The binder covers a surface of NosL, a nitrous oxide reductase accessory protein from Geomonas, made up of the N-terminal loop, a tyrosine-bearing loop with the strand that follows it, and a neighbouring helical stretch rich in charged side chains. The binder is a 121-residue nanobody, numbered sequentially along its chain rather than by an antibody scheme. All structures, and all judgements of whether a change raises, lowers or preserves binding, are computed rather than measured.

Target sequence: MFVAKFPGFAAEIRFGDGSSVHFDGAKDMFKYYLNLSRYAPGRKTADIGAVFVTDYYDLTKVNGLSAYYVMGSDVYGPMGRELIPFGSESKARDFRNDHRGTRIIRLRDVTPTLLNQLD

Starting binder: QVQLQESGGGLVQAGGSLRLSCAASGRTLSDYLMGWFRQAPGTEREFVAAITVKYGVTYYADSVKGRFTISIDKAKNTVYLQMNSLKPEDTAVYYCAAARLGLDLDGAEYWGQGTQVTVSS

Structure prediction before any mutation:
Amino acid sequence: MFVAKFPGFAAEIRFGDGSSVHFDGAKDMFKYYLNLSRYAPGRKTADIGAVFVTDYYDLTKVNGLSAYYVMGSDVYGPMGRELIPFGSESKARDFRNDHRGTRIIRLRDVTPTLLNQLD
Amino acid sequence: QVQLQESGGGLVQAGGSLRLSCAASGRTLSDYLMGWFRQAPGTEREFVAAITVKYGVTYYADSVKGRFTISIDKAKNTVYLQMNSLKPEDTAVYYCAAARLGLDLDGAEYWGQGTQVTVSS
């Protein structure tokens, strides 16, 4: 068995009390993030201490709220269509060009309607 | 289909150096992590080092940090492992491996046939 594991599209929401929730990709992480009343009753956005996603190209954990995401590409996550995360705009542009992505988006562009388009 | 061919193994005295090469053929591996694993008789295969093909980000097992250096020549699709300050404990068959980025896989998709490294005391 491999000693080293590759992180895939792993994402995480870490709350101020030290608890955390893990996701197989940014899509499901954002569905949770945008609907805490349903998925985490009693929690508010202000209770979130950190959000992490995995940069696709360098496999490092990056801030999920300031990351760049490519949608509409030919790279699929484990749950199908996915937001592919990057720690820098230049990596996102390279990926969009290399994988025929349709948009580079940021947190402010993520809506429930956009997430449903990935389903 | 990707084929991986290792070279550079051999016999070396403790304290010496070897450079392993892994040439990849078939298709472009830009969205891959490439690296080295090793296995000594009677042990499980263990991770040694890896590098991302596109941006050259490196990873090392604790047992080899500071002694081994992984690098890539993208024009030749070849990954190198420079092994310095070799110890008898480094004796193993060294396997090149490649895994596609973005998948949550426990194992690599492609493996070489291995090259023997023997470090005598």

In the starting model, the binder's CDR1 residue D31 hydrogen-bonds to target Y56 and H99, while L33 rests on target F6 and L59. In CDR2, K54 forms a salt bridge with target D98, Y55 hydrogen-bonds to target D94, and Y59 hydrogen-bonds to the backbone of target D58. CDR3 places L101 against target Y56, Y57 and L59, and framework aromatics meet target F2 and A4. Every mutation below is in the binder and is made on the running best, which is initially this design.

Trial 1 is V57R, in CDR2. In this variant, predicted recognition of the target is improved over the running best. The valine packs against target D58, whereas the arginine only grazes D58 and T60, so closer contact does not explain the gain. A positive charge near the aspartate may be favorable, although no salt bridge appears. V57R is carried forward.

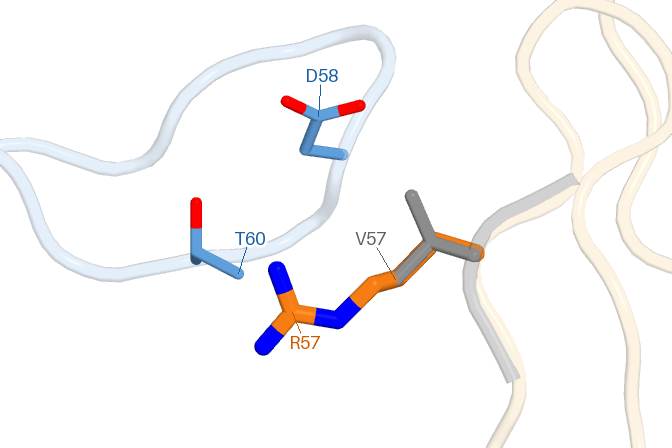
V57R beside target D58 and T60, with the old side chain in gray, the new one in orange and target residues in blue. The close-ups each come from a single predicted structure, whose polar contacts are dashed; the text goes by what most predictions agree on, which may be fewer bonds.

Trial 2 combines R57T in CDR2 with L101P and D106E in CDR3. Predicted binding goes down sharply. T57 gives up the positive charge and merely brushes target D58, which binder T52 now packs against. P101 keeps the leucine's contact with target Y56 and L59 but loses Y57. E106 leaves target K5, where the aspartate sits, for a faint touch on A4. The loss cannot be assigned to any one mutation, and none is kept.

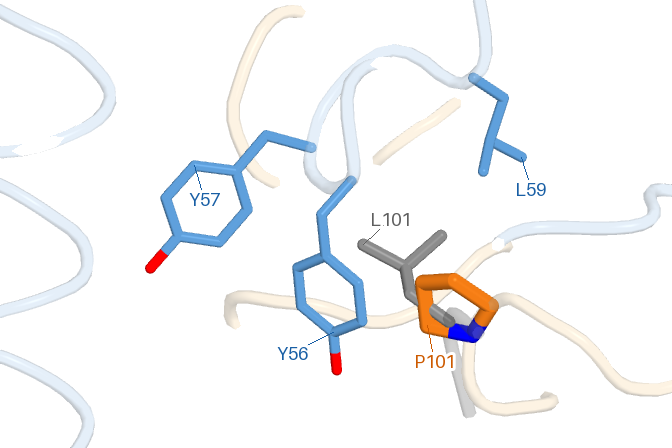
L101P with target Y56, Y57 and L59.

Trial 3 is L101D. Modelled engagement of the target wanes severely, and no reliable bound arrangement emerges. The leucine lies against target Y56, Y57 and L59, a largely nonpolar patch. An aspartate there would probably have to shed water without finding a compensating charge. The leucine stays.

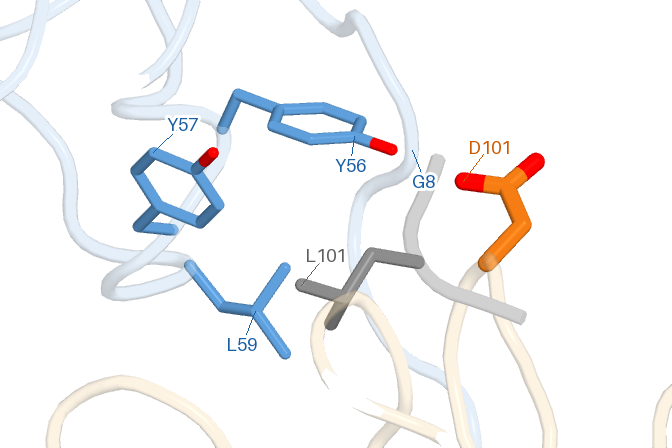
L101D, laid onto the earlier design's pose, with target G8, Y56, Y57 and L59.

Trial 4 is L101P alone. Predicted recognition is about equal to that of the running best. The proline holds on to target Y56 but not Y57 or L59, and binder T52 gains contact with target D58. Position 101 thus seems to tolerate a smaller nonpolar residue much better than an acidic one, and proline by itself does not account for the drop in trial 2. The running best is unchanged.

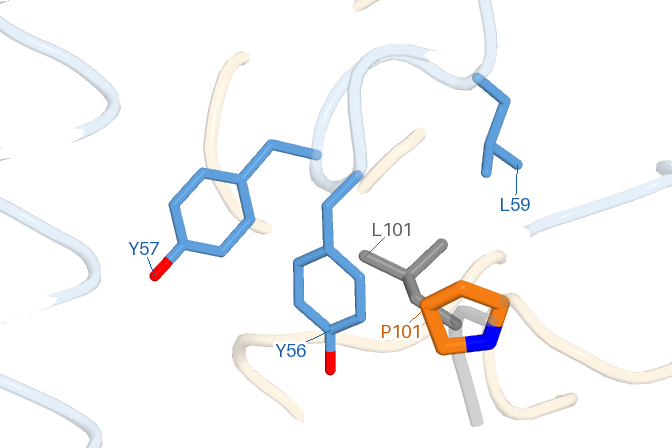
L101P near target Y56, Y57 and L59.

Trial 5 brings together L33V in CDR1, R57V and L101P. Expected binding goes down. V33 still reaches target L59 but no longer F6, V57 returns to packing on target D58, and P101 lies on target Y56 and L59. Binder T52 and D104 pick up target D58 and K5, respectively. Undoing the favorable arginine of trial 1 is a plausible cause, though the effect of V33 is not separated from it. The variant is dropped.

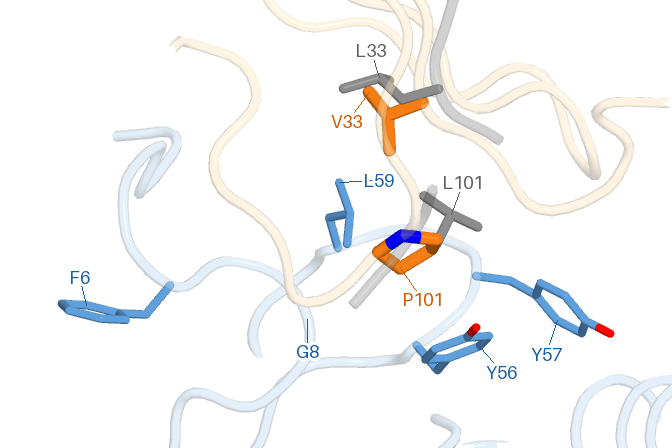
L101P and L33V with target F6, G8, Y56, Y57 and L59.

Trial 6 is L105F, in CDR3. Computed engagement persists essentially unchanged. The leucine only skims target A4 and F6, and the phenylalanine finds no lasting contact, while binder R57 settles against target D58. With little interaction to lose and none gained at position 105, a neutral result is reasonable. The mutation is not adopted here.

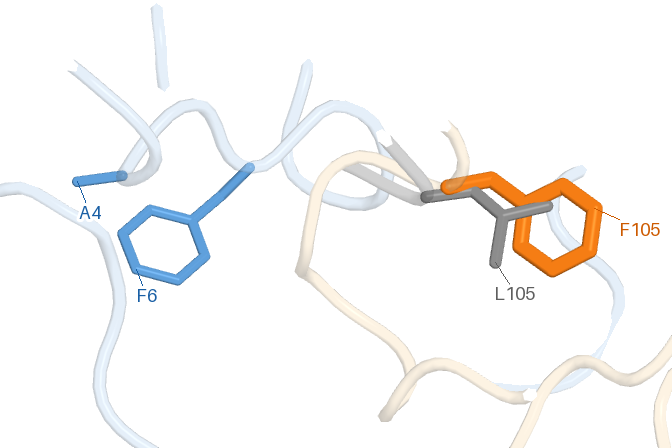
L105F with target A4 and F6.

Trial 7 combines T52W in CDR2 with G102Y and L105M in CDR3. Predicted recognition is far poorer than in the running best, and the complex cannot be modelled with confidence. Before the change, T52 packs on target L59, G102 lies lightly against target G8, F9 and Y56, and L105 is at the fringe of the interface. Large rings replacing a threonine and a glycine could crowd the target or distort the loops, but neither is tested alone. All three are discarded.

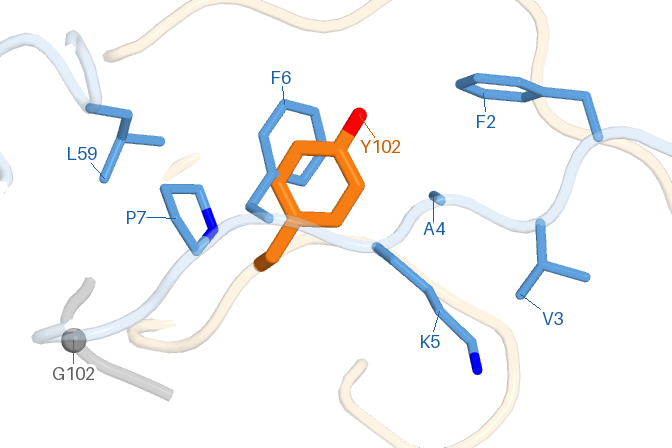
G102Y, laid onto the earlier design's pose, with target F2, V3, A4, K5, F6, P7 and L59.

Trial 8 combines G56P in CDR2 with L101P and L103R in CDR3. Predicted binding goes up. Neither glycine nor proline at binder position 56 makes steady contact with the target. P101 again keeps only target Y56, and position 103 trades a glancing contact with target G8 for one with F6. Elsewhere, binder T52 gains target D58 and binder R57 packs on target T60. These small shifts do not clearly explain the improvement. The prolines may stiffen their loops in a useful shape, although L101P alone is neutral. All three mutations enter the running best.

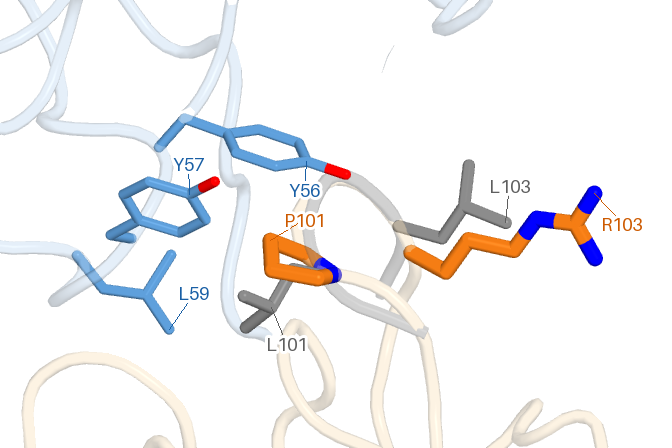
L101P and L103R with target Y56, Y57 and L59.

Trial 9 is L33I, Y55T and R103W, one mutation in each CDR. Modelled engagement falls steeply, leaving no trustworthy pose. In the running best, L33 covers target F6 and L59, and R103 just reaches target F6. Binder Y55 lays its ring on target Y57 and K91 and hydrogen-bonds to D94. Threonine also has a hydroxyl but is much too short to span the same distance, which makes Y55T a likely, though unproven, contributor. Nothing is carried forward.

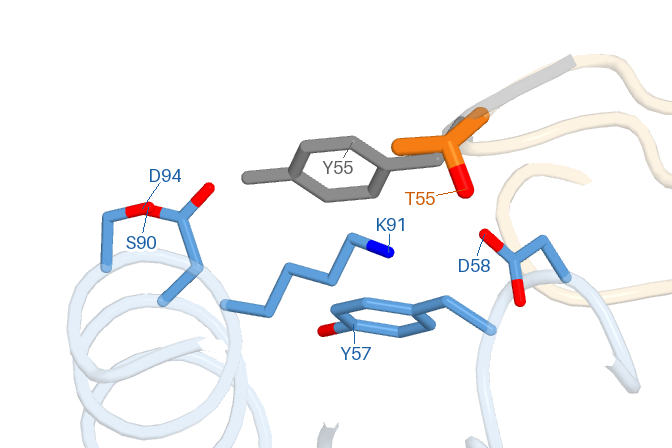
Y55T with target Y57, D58, S90, K91 and D94.

Trial 10 combines T52R, G102V and D106Y. Recognition is predicted to be much poorer than in the running best, and the binder has no dependable placement. T52 by now nestles against target Y57, D58 and L59, while G102 skirts target F6, G8 and F9 and D106 brushes target A4. Each replacement is bulkier than the original. As in trial 7, positions 52 and 102 grow together, so crowding at either remains possible. The running best stands.

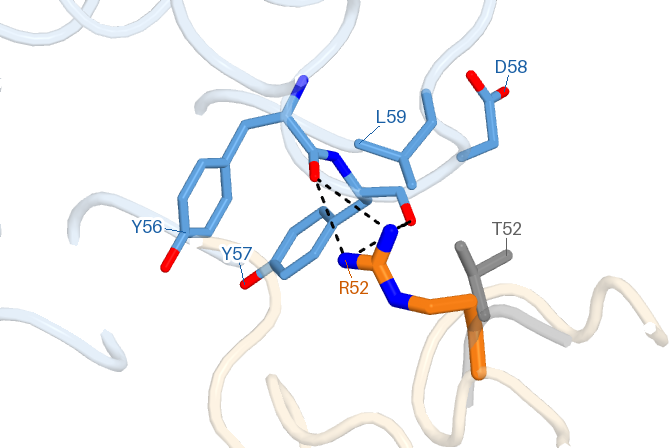
T52R with target Y56, Y57, D58 and L59.

Trial 11 combines K54I and Y55W in CDR2 with D106L. Computed binding goes down a long way. I54 still packs on target Y57 but cannot form the lysine's salt bridge with target D98. W55 preserves the tyrosine's contacts, including a hydrogen bond to target D94, and extends to S90. L106 loses the light touch on target A4. The missing salt bridge is the most evident cost, though it is not isolated, and the broader footprint of the tryptophan does not rescue the variant. It is set aside.

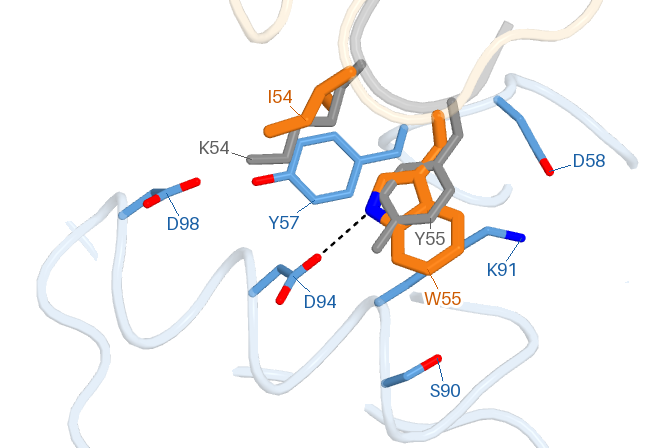
Y55W and K54I with target Y57, D58, S90, K91, D94 and D98.

Trial 12 is T52K alone. Predicted engagement weakens drastically, with no credible complex. The compact threonine fits against target Y57, D58 and L59, and a long, charged lysine probably cannot be accommodated there, even with an aspartate nearby. This single mutation suggests that tryptophan and arginine at position 52 could have been enough to cause the losses in trials 7 and 10. T52 is retained.

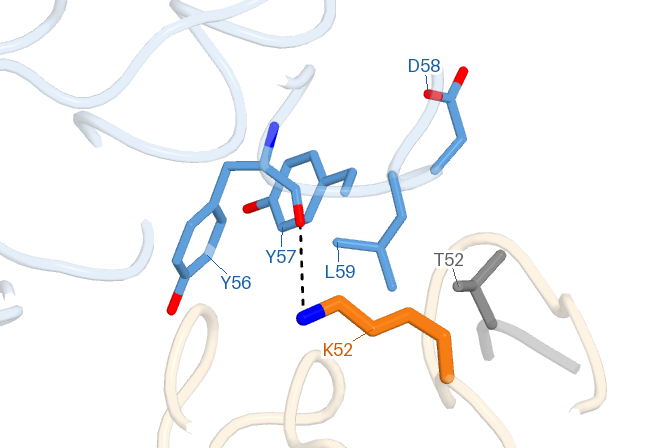
T52K with target Y56, Y57, D58 and L59.

Trial 13 is K54V, Y55S and D106V. Modelled recognition is far below that of the running best, and the pose is uncertain. Valine lacks the charge that pairs binder K54 with target D98, and serine lacks the ring and reach that bring binder Y55 to target Y57, K91 and D94. D106 has only a marginal contact with target A4 to lose, so the CDR2 pair is the likelier cause. None of these is kept.

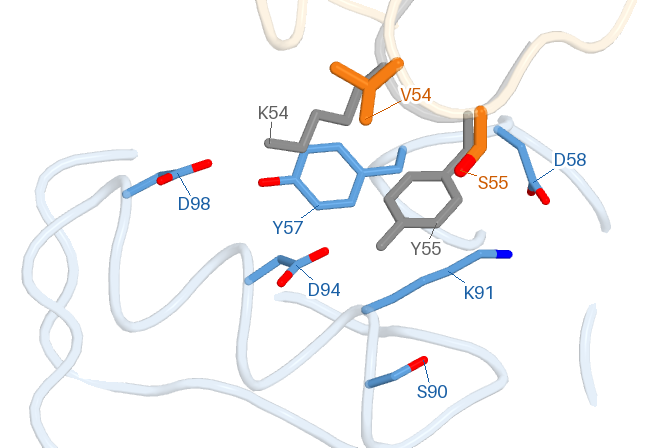
Y55S and K54V, laid onto the earlier design's pose, with target Y57, D58, S90, K91, D94 and D98.

Trial 14 changes the same positions with K54F, Y55A and D106L. Expected binding drops heavily, again without a convincing pose. Phenylalanine could in principle pack on target Y57 as the lysine does, but it offers no charge to target D98, and alanine cannot hydrogen-bond to target D94. D106L also removes a charge next to target A4. The pattern suggests that nonpolar side chains are poor partners for the target's helical aspartates. The running best remains in place.

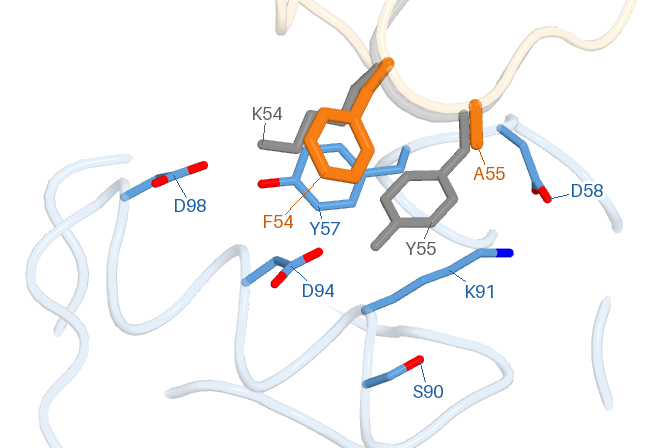
Y55A and K54F, laid onto the earlier design's pose, with target Y57, D58, S90, K91, D94 and D98.

Trial 15 combines L33Y, Y55T and D106E. Computed engagement wanes greatly. Y33 covers target F6 and L59 just as the leucine does, and E106 grazes target A4 and K5. T55 retains target K91 but loses both the packing on Y57 and the hydrogen bond to D94. Since binder K54 is left in place, the result points to a contribution from Y55 in its own right, though the accompanying mutations may also matter. The variant is not retained.

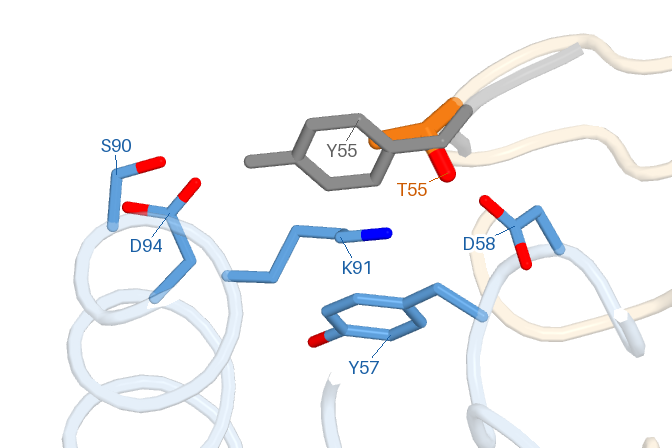
Y55T among target Y57, D58, S90, K91 and D94.

Trial 16 combines L33I with L105F and G107N in CDR3. Predicted recognition is improved over the running best. I33 keeps target L59 and releases F6. Whereas L105 in the running best packs on target F6, F105 packs on target F2 and A4 and forms a backbone-to-backbone hydrogen bond with A4. Position 107 makes no steady contact before or after. Binder F47 and Y59 also move from target F6 to F2, and binder A50 joins them. The target's N-terminal loop appears to be reseated, with F2 in a nonpolar cluster. L105F alone is neutral in the earlier background, so the credit belongs to the combination, which is carried forward.

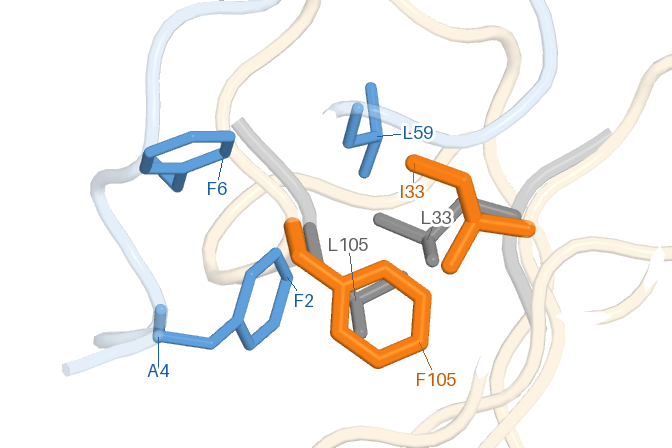
L105F and L33I with target F2, A4, F6 and L59.

The trial 16 design is the overall best. It carries L33I, G56P, V57R, L101P, L103R, L105F and G107N, has a confidently modelled interface, and is predicted to bind far better than the starting design.

Final binder: QVQLQESGGGLVQAGGSLRLSCAASGRTLSDYIMGWFRQAPGTEREFVAAITVKYPRTYYADSVKGRFTISIDKAKNTVYLQMNSLKPEDTAVYYCAAARPGRDFDNAEYWGQGTQVTVSS

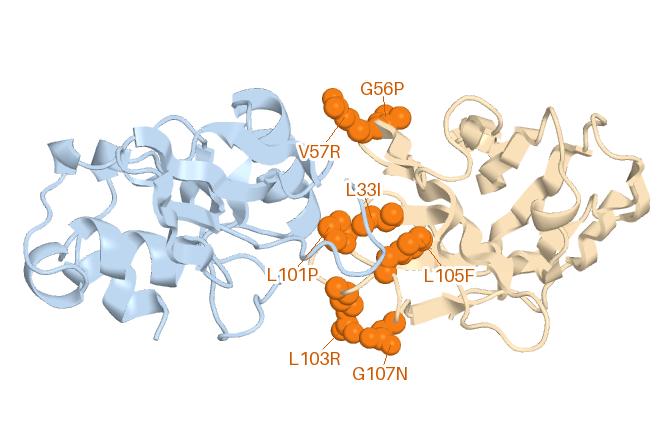
The whole final complex, with the target in pale blue, the binder in pale orange and the side chains that differ from the start as orange spheres.

Against this target, the predictions favor a CDR2 with a compact threonine at 52 against target Y57, D58 and L59, a lysine at 54 for target D98, and a tyrosine at 55 that packs on target Y57 and K91 and hydrogen-bonds to D94. Arginine is preferred to valine at 57, near target D58 and T60. Throughout the improvement from start to finish, the binder relies on D31 to hydrogen-bond to target H99 and Y59 to the backbone of target D58, although neither position is varied. Modest nonpolar side chains suit the adjoining patch: leucine or isoleucine at binder 33 on target L59, and leucine or proline at binder 101 on target Y56. In the best model, binder F47, A50, Y59 and F105 gather around target F2, while the backbone at binder 105 and 106 pairs with target A4.

The predictions disfavor an acidic residue at binder 101 and a long or bulky one at 52. With less certainty, because these changes occur only in combinations, they also argue against removing the charge at 54, shrinking the aromatic at 55, and replacing G102 or D106.